Side-chain changes in a minibinder for the ribonuclease P protein component

The target is the ribonuclease P protein component from the PVC group.

Target sequence: MSTRLPGAKYRSVFDSGRVLKGRLMSAWVVRKPDAGRQAGVVVSKKSFHDAVDRNRAKRIMREAFRLSVDQVPGDSDWVLVGRSSLRGKKVADVAAELRWMCGRC

Starting binder sequence: QLSKKEVRKVMKAAVAEIEELLENAKKEERAKVAEQFIRPLVEKYASKISASSMRAMAGIFFEASDDEDVQAAILEEFMEQLEASQQ

A model of the two together, with the target as the first chain:
């Protein structure tokens, strides 16, 4: 099914989640019985001034999450925030950091 | 220091203020307006409220606008503060 976090579920992640700091992205992650391996992705104009860069960053984060679902805890929901260091990186780089985060959540 | 009730009172006023600022700003400027409003607010309350209250603030402000660029600006400021407070 879809790995995209529905808008209605963002509040739950913020209210109950914890923050993980990575080099390429930061993550809010919540562990709860009704969570479902879903992620929202967020990029700011401050970190990614050009819309092309923002759209690429969002695509890379979404694809990395989709490719990593077998490693994502089944009772977790996420909000991923791209950092400017993500610029120029590949899906595999983000997936590696996401894998690291999954072992810590 | 501040109770959850006191935090809610401060936040209600702050949400009303940012909503007015965003309404008066051009659409392309709204993310910057949000950043400039939120950053000093987060800095002011960083030592006065719990991490739990800070997360609740993030959620409230995130819902204050349906503009993705505004939401991203708001969330980034809260994330930076929450990361800085972790050991």
């Amino acid at each position: 099914m879809s790995t995209r976090l529905p808008g209605a579920k963002y509040r739950s992640v913020f209210d109950s989640g914890r923050v993980l700091k990575g080099r390429l992205m930061s993550a809010w992650v919540v562990r709860k019985p009704d969570a479902g391996r879903q992620a929202g992705v967020v990029v700011s104009k401050k970190s990614f001034h050009d819309a092309v860069d923002r759209n690429r960053a969002k695509r890379i984060m979404r694809e990395a999450f989709r490719l990593s679902v077998d490693q994502v805890p089944g009772d977790s929901d996420w909000v991923l925030v791209g950092r400017s260091s993500l610029r120029g990186k590949k899906v595999a780089d983000v997936a590696a950091e996401l894998r690291w985060m999954c072992g810590r959540c | 220091q501040l109770s959850k009730k006191e935090v809610r009172k401060v936040m209600k006023a702050a949400v009303a203020e940012i909503e007015e600022l965003l309404e008066n700003a051009k659409k392309e400027e709204r993310a910057k307006v949000a950043e400039q409003f939120i950053r000093p607010l987060v800095e002011k309350y960083a030592s006065k409220i719990s991490a739990s209250s800070m997360r609740a603030m993030a959620g409230i402000f995130f819902e204050a606008s349906d503009d993705e660029d505004v939401q991203a600006a708001i969330l980034e400021e809260f994330m930076e503060q929450l990361e800085a407070s972790q050991q």

Every structure and effect described here comes from computational prediction rather than measurement.

1. The first trial makes two changes to the binder, E35R in helix 2 and A72S in helix 4. E35 grazes target K46, and A72 rests against target S44. This variant is predicted to bind far less tightly than its parent sequence, the starting design, which is kept. S72 hydrogen-bonds to the backbone of target V43, but R35 brings positive charge against K46, which loses its salt bridge with binder E77. Repulsion is a plausible cause, although neither change is tested separately.

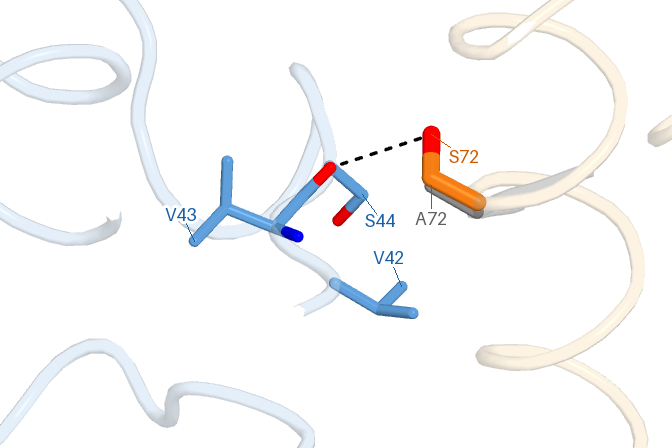
A72S near target V42, V43 and S44, with the old side chain gray, the new one orange and target residues blue. Throughout, dashed lines are the polar contacts of just the one model drawn; the text goes by what most predictions agree on, which may be fewer bonds.

2. A72G, E76I, E77Q and Q86L all fall in helix 4. The original residues respectively touch target S44, hydrogen-bond to S44 and S47, pair with K46 and hydrogen-bond to the V19 backbone. With these changes, the parent sequence is predicted to remain much the better binder. The variant cannot be placed reliably on the target, perhaps because several polar contacts are given up at once.

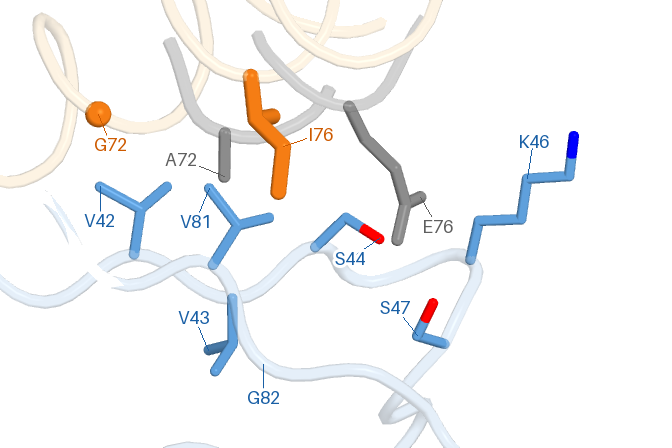
E76I and A72G near target V42, S44, K46 and S47.

3. E83L replaces a helix 4 glutamate that lies against target V19 and K21, hydrogen-bonds to S26 and forms a salt bridge with target R83. When this change is made, predicted binding goes up, and the variant becomes the parent sequence. Leucine contacts target V19, L20 and K21. This largely nonpolar stretch of strand probably suits a hydrophobic side chain well enough to outweigh the lost polar bonds.

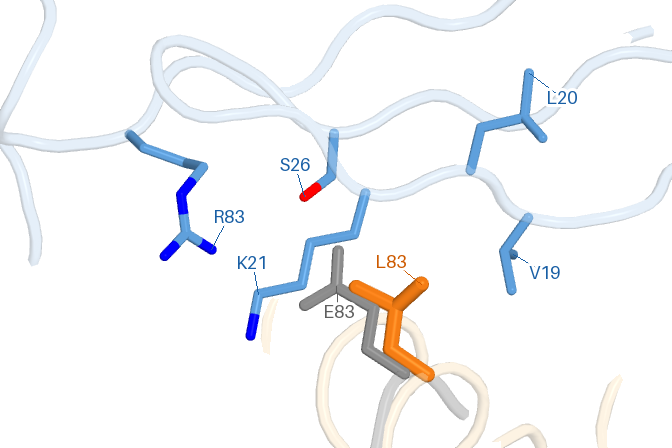
E83L beside target V19, L20, K21, S26 and R83.

4. E28R reverses a charge in helix 2, where the glutamate only brushes target K45. Predicted binding resembles that of the parent sequence, which is retained. The arginine is equally peripheral, so its charge probably matters little.

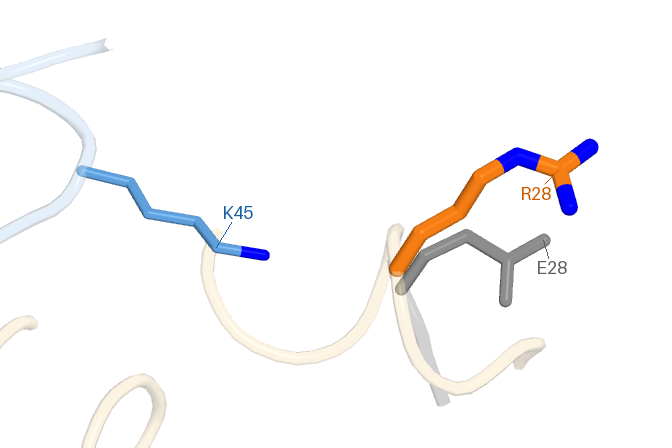
E28R near target K45.

5. A72K and L75F enlarge two helix 4 residues that touch target S44 and F14, respectively. With this pair, the binder is expected to bind far worse, and the parent sequence stands. The binder shifts: K72 meets target Y10, F75 reaches target Y10, F14, W28 and V79, and binder R55 and A58 leave W28. The added bulk may prevent the original fit.

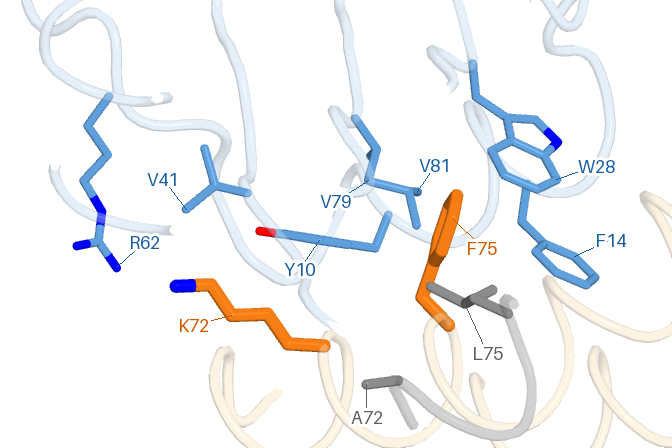
L75F and A72K among target Y10, F14, W28 and V79.

6. E68K alters the helix 4 glutamate that forms a salt bridge with target K58. Taken alone, it is predicted to leave the binder gripping far less tightly than the parent sequence, and it is discarded. K68 finds no lasting partner. Replacing an attraction with a like charge probably explains the loss.

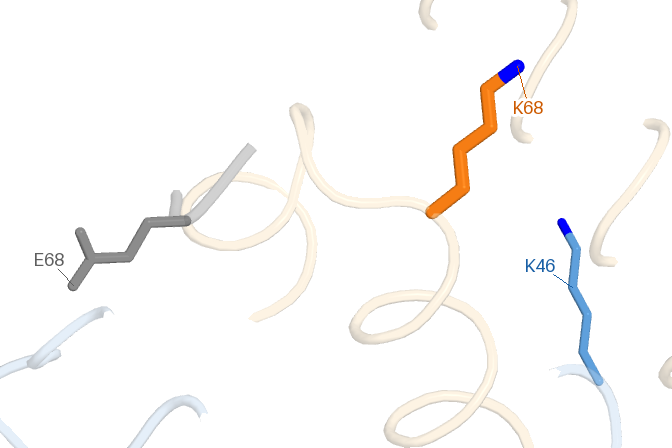
E68K and target K46, with the earlier binder superimposed on the variant's pose.

7. L75W puts the largest side chain in place of the helix 4 leucine that contacts target F14. If this change goes ahead, the parent sequence is predicted to be by far the better binder, so leucine stays. No dependable bound arrangement emerges. As with phenylalanine, the ring may be too large for this hydrophobic site.

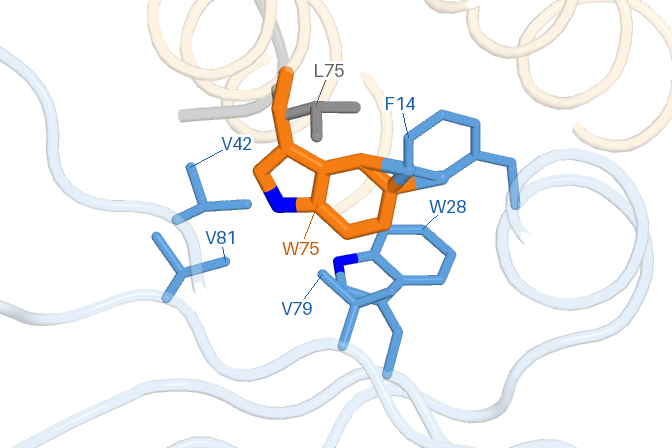
L75W among target F14, W28, V42, V79 and V81.

8. E35F in helix 2 accompanies R55K in helix 3. E35 skims target K46, while R55 hydrogen-bonds to the backbone of target G17 and leans on W28. Predicted binding rises, and both changes enter the parent sequence. K55 preserves the arginine's contacts, and F35 settles against K46. The ring may cover the lysine's aliphatic stem without the repulsion an arginine brings, but the credit cannot be divided between the changes.

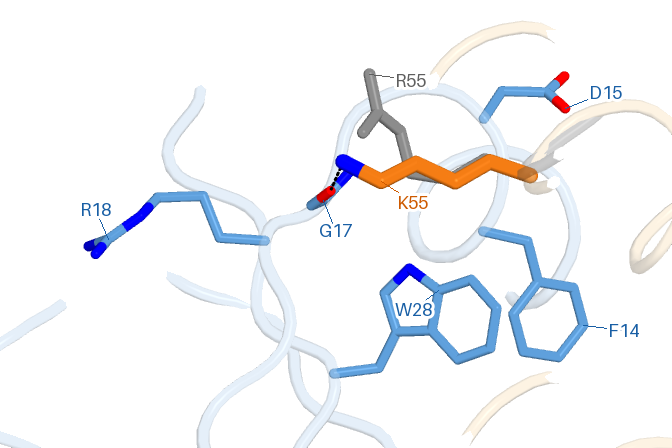
R55K beside target F14, D15, G17 and W28.

9. I60P in helix 3 is combined with L75I, E80N and Q81A in helix 4. I60 grazes target R11, L75 lies against target F14, W28 and V42, and E80 and Q81 have no persistent partners in this parent sequence. The variant's predicted binding surpasses the parent's, and all four changes are carried forward. P60 rests on R11, I75 keeps F14 and V42, and N80 and A81 remain free. Binder A58 gains target F14, while L83 loses target L20. A subtly better fit is possible, but the contacts single out no cause.

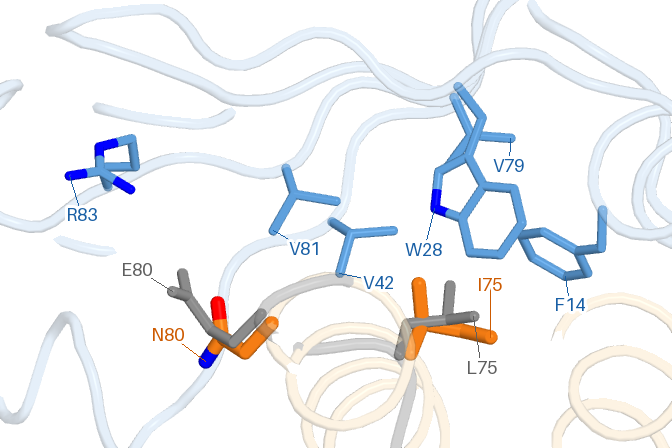
L75I and E80N with target F14, W28, V42 and R83.

10. F62V shrinks the helix 3 residue lying across target Y10 and F14. Here the binder is expected to bind about as well as before, and the parent sequence is unchanged. V62 holds only F14, and binder K55 trades target W28 for D15. A smaller nonpolar contact with F14 apparently suffices.

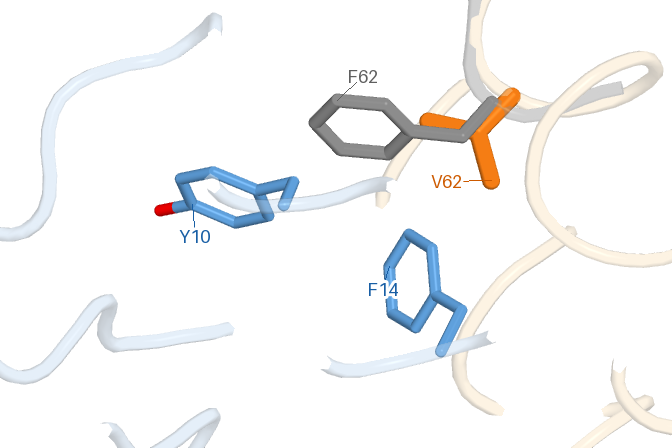
F62V beside target Y10 and F14.

11. K55S in helix 3 joins I75V, E77I and L82Y in helix 4. On the target, K55 engages the G17 backbone and W28, I75 touches F14 and V42, E77 brushes K46, and L82 covers V19 and W28. This variant is predicted to bind less tightly than the parent sequence and is set aside. S55 hydrogen-bonds to the F14 backbone and W28, V75 adds W28, I77 has no stable partner, and Y82 keeps only V19. Losing the G17 bond or the contact between residue 82 and W28 could contribute.

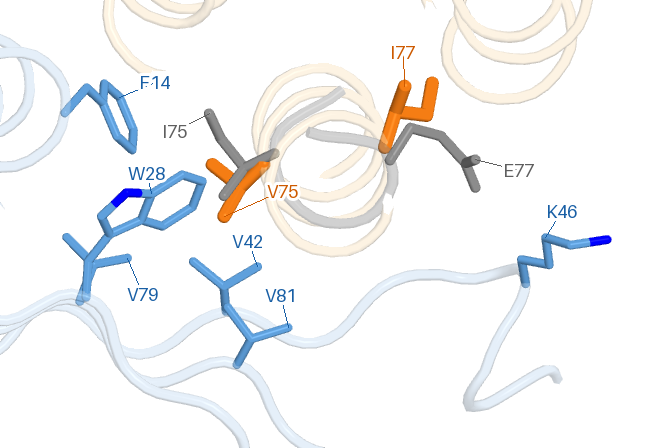
I75V and E77I with target F14, W28, V42 and K46.

12. A56K and F62S both lie in helix 3, where A56 scarcely reaches target D15 and F62 covers target Y10 and F14. With both in place, the parent sequence is predicted to be much the stronger binder, and it is kept. K56 stays marginal, S62 only grazes F14, and binder K55 loses target W28. Serine probably offers the aromatic patch too little nonpolar surface, though an effect of A56K cannot be excluded.

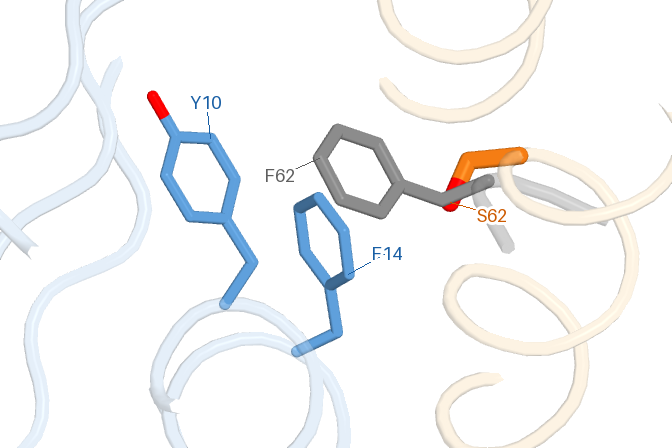
F62S beside target Y10 and F14.

13. K55L replaces the helix 3 lysine that hydrogen-bonds to the backbone of target G17 and lies along W28. This change lowers predicted binding and is not adopted. Leucine touches both residues, but its side chain cannot donate a hydrogen bond. That bond, or the positive charge near target D15, seems to be worth more than extra nonpolar contact.

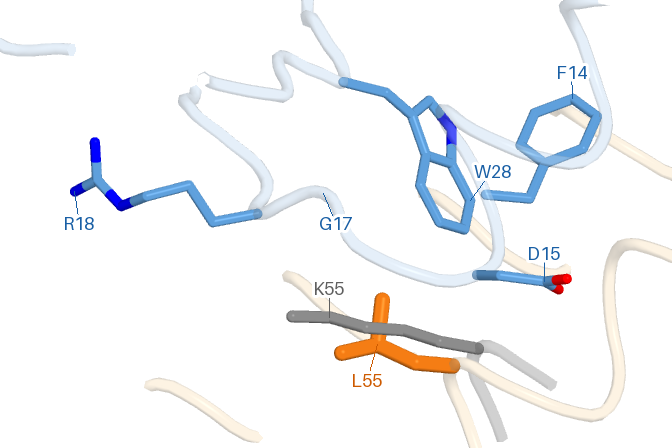
K55L beside target F14, D15, G17 and W28.

14. Q86W changes a residue at the end of helix 4 that now makes only glancing contact with target V19. Predicted binding trails far behind that of the parent sequence, which remains in place. The variant has no trustworthy placement on the target. Tryptophan may crowd the strand, but so faint an original contact does not explain the size of the loss.

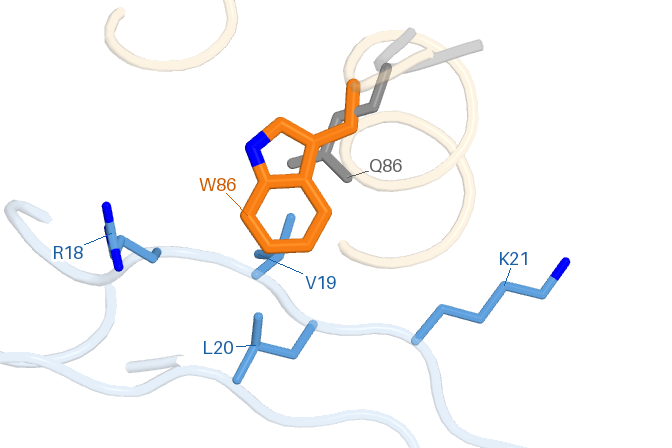
Q86W near target R18, V19, L20 and K21, with the variant superimposed on the earlier pose.

15. E28W in helix 2 and E68Y in helix 4 replace glutamates that respectively brush target K45 and pair with target K58. The binder ends up with far worse predicted binding, and neither change is kept. Its position on the target is uncertain. Loss of the K58 salt bridge is the likelier cause, given trial 6, although the tryptophan may also interfere.

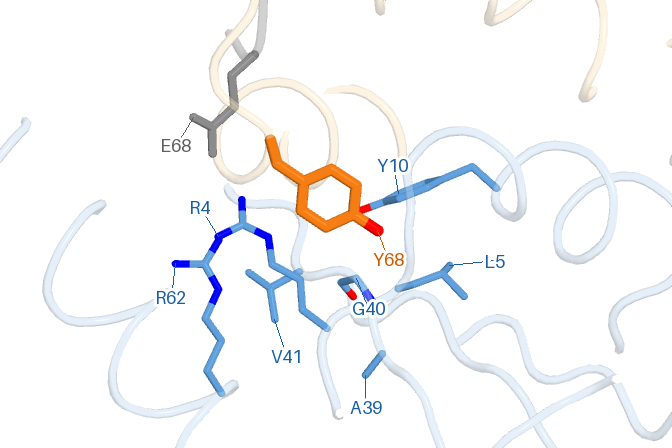
E68Y near target R4, L5, Y10 and R62, with the variant superimposed on the earlier pose.

16. L82V shortens the helix 4 residue spanning target V19 and W28. On its own, it is expected to loosen binding, so the parent sequence keeps leucine. Valine touches V19 but misses W28, as tyrosine does in trial 11. Leucine's length and shape appear suited to reaching both.

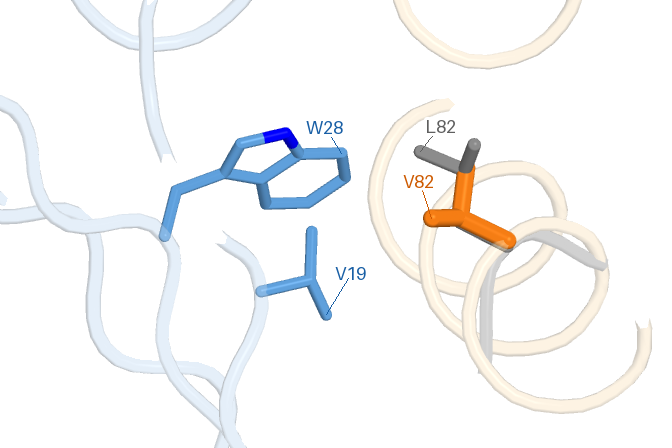
L82V beside target V19 and W28.

17. Q36E in helix 2 comes with K55R, P60V and F62R in helix 3. Q36 has no regular target partner, K55 engages target G17 and W28, P60 rests on R11, and F62 covers Y10 and F14. With these changes the parent sequence is predicted to be roughly matched, and it is retained. E36 stays free, and V60 only skims R11. R55 hydrogen-bonds to the F14 and G17 backbones and touches D15, while binder R62 lies along Y10 and F14 and bonds to the backbone of target G7. Arginine's long stem may stand in for the ring, though gains and losses could be cancelling.

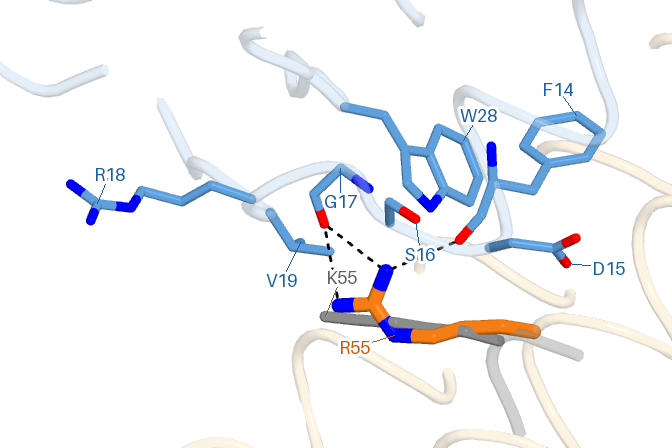
K55R beside target F14, D15, G17 and W28.

18. This trial combines E28G in helix 2, A56L and A58Q in helix 3, and F78Q in helix 4. E28, A56 and F78 lightly touch target K45, D15 and W28, respectively, and A58 sits against target F14. Predicted binding drops steeply, and the parent sequence stays. No convincing complex is obtained. Glutamines may be poorly suited to the aromatic surface, but no single change can be blamed.

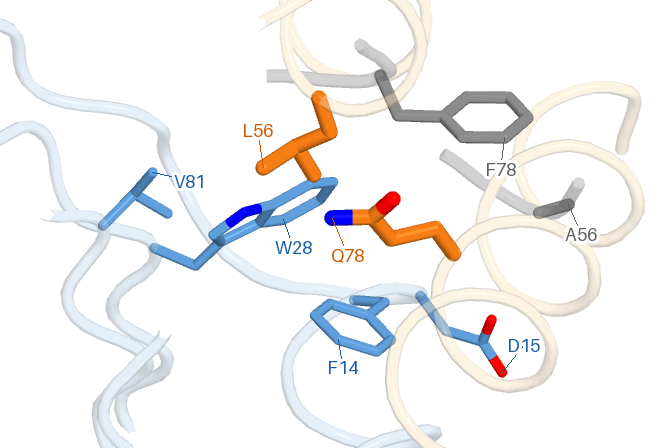
A56L and F78Q near target F14, D15, W28 and V81, with the variant superimposed on the earlier pose.

The best design overall is that of trial 9, which carries E35F, R55K, I60P, L75I, E80N, Q81A and E83L. It is predicted to bind far better than the starting design, through a confidently modelled interface.

Final binder sequence: QLSKKEVRKVMKAAVAEIEELLENAKKEERAKVAFQFIRPLVEKYASKISASSMKAMAGPFFEASDDEDVQAAIIEEFMNALLASQQ

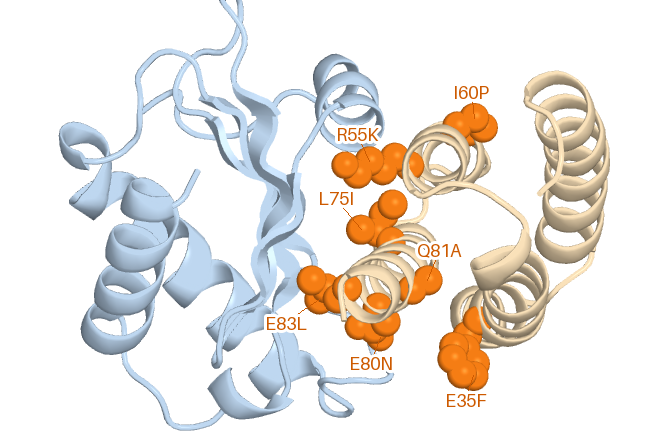
The final complex, with the target pale blue, the binder pale orange and side chains that differ from the start as orange spheres.

The predictions favor a binder that covers the target's nonpolar surface around F14, V19, W28 and V42 with closely fitting side chains. These are isoleucine or leucine at binder position 75, leucine at 82 and 83, and the methionine at 79, which is never varied. Position 62 appears to need some nonpolar surface against target F14, whether from phenylalanine, valine or an arginine stem. Position 55 favors lysine or arginine, which can hydrogen-bond to the backbone of target G17.

Around this patch, the predictions favor acidic partners for the basic target, most clearly binder E68 with target K58. The best design also keeps D69 with target K45, E63 with target R11 and E76 with target S44 and S47. Its F35 and P60 rest on target K46 and R11, although their individual value is unknown. The changes to avoid are lysine at 68, tryptophan at 75 or 86, leucine at 55 and valine at 82. On the weaker evidence of combined changes, the predictions also disfavor arginine at 35, serine at 62, phenylalanine at 75 and replacement of the alanines at 58 and 72.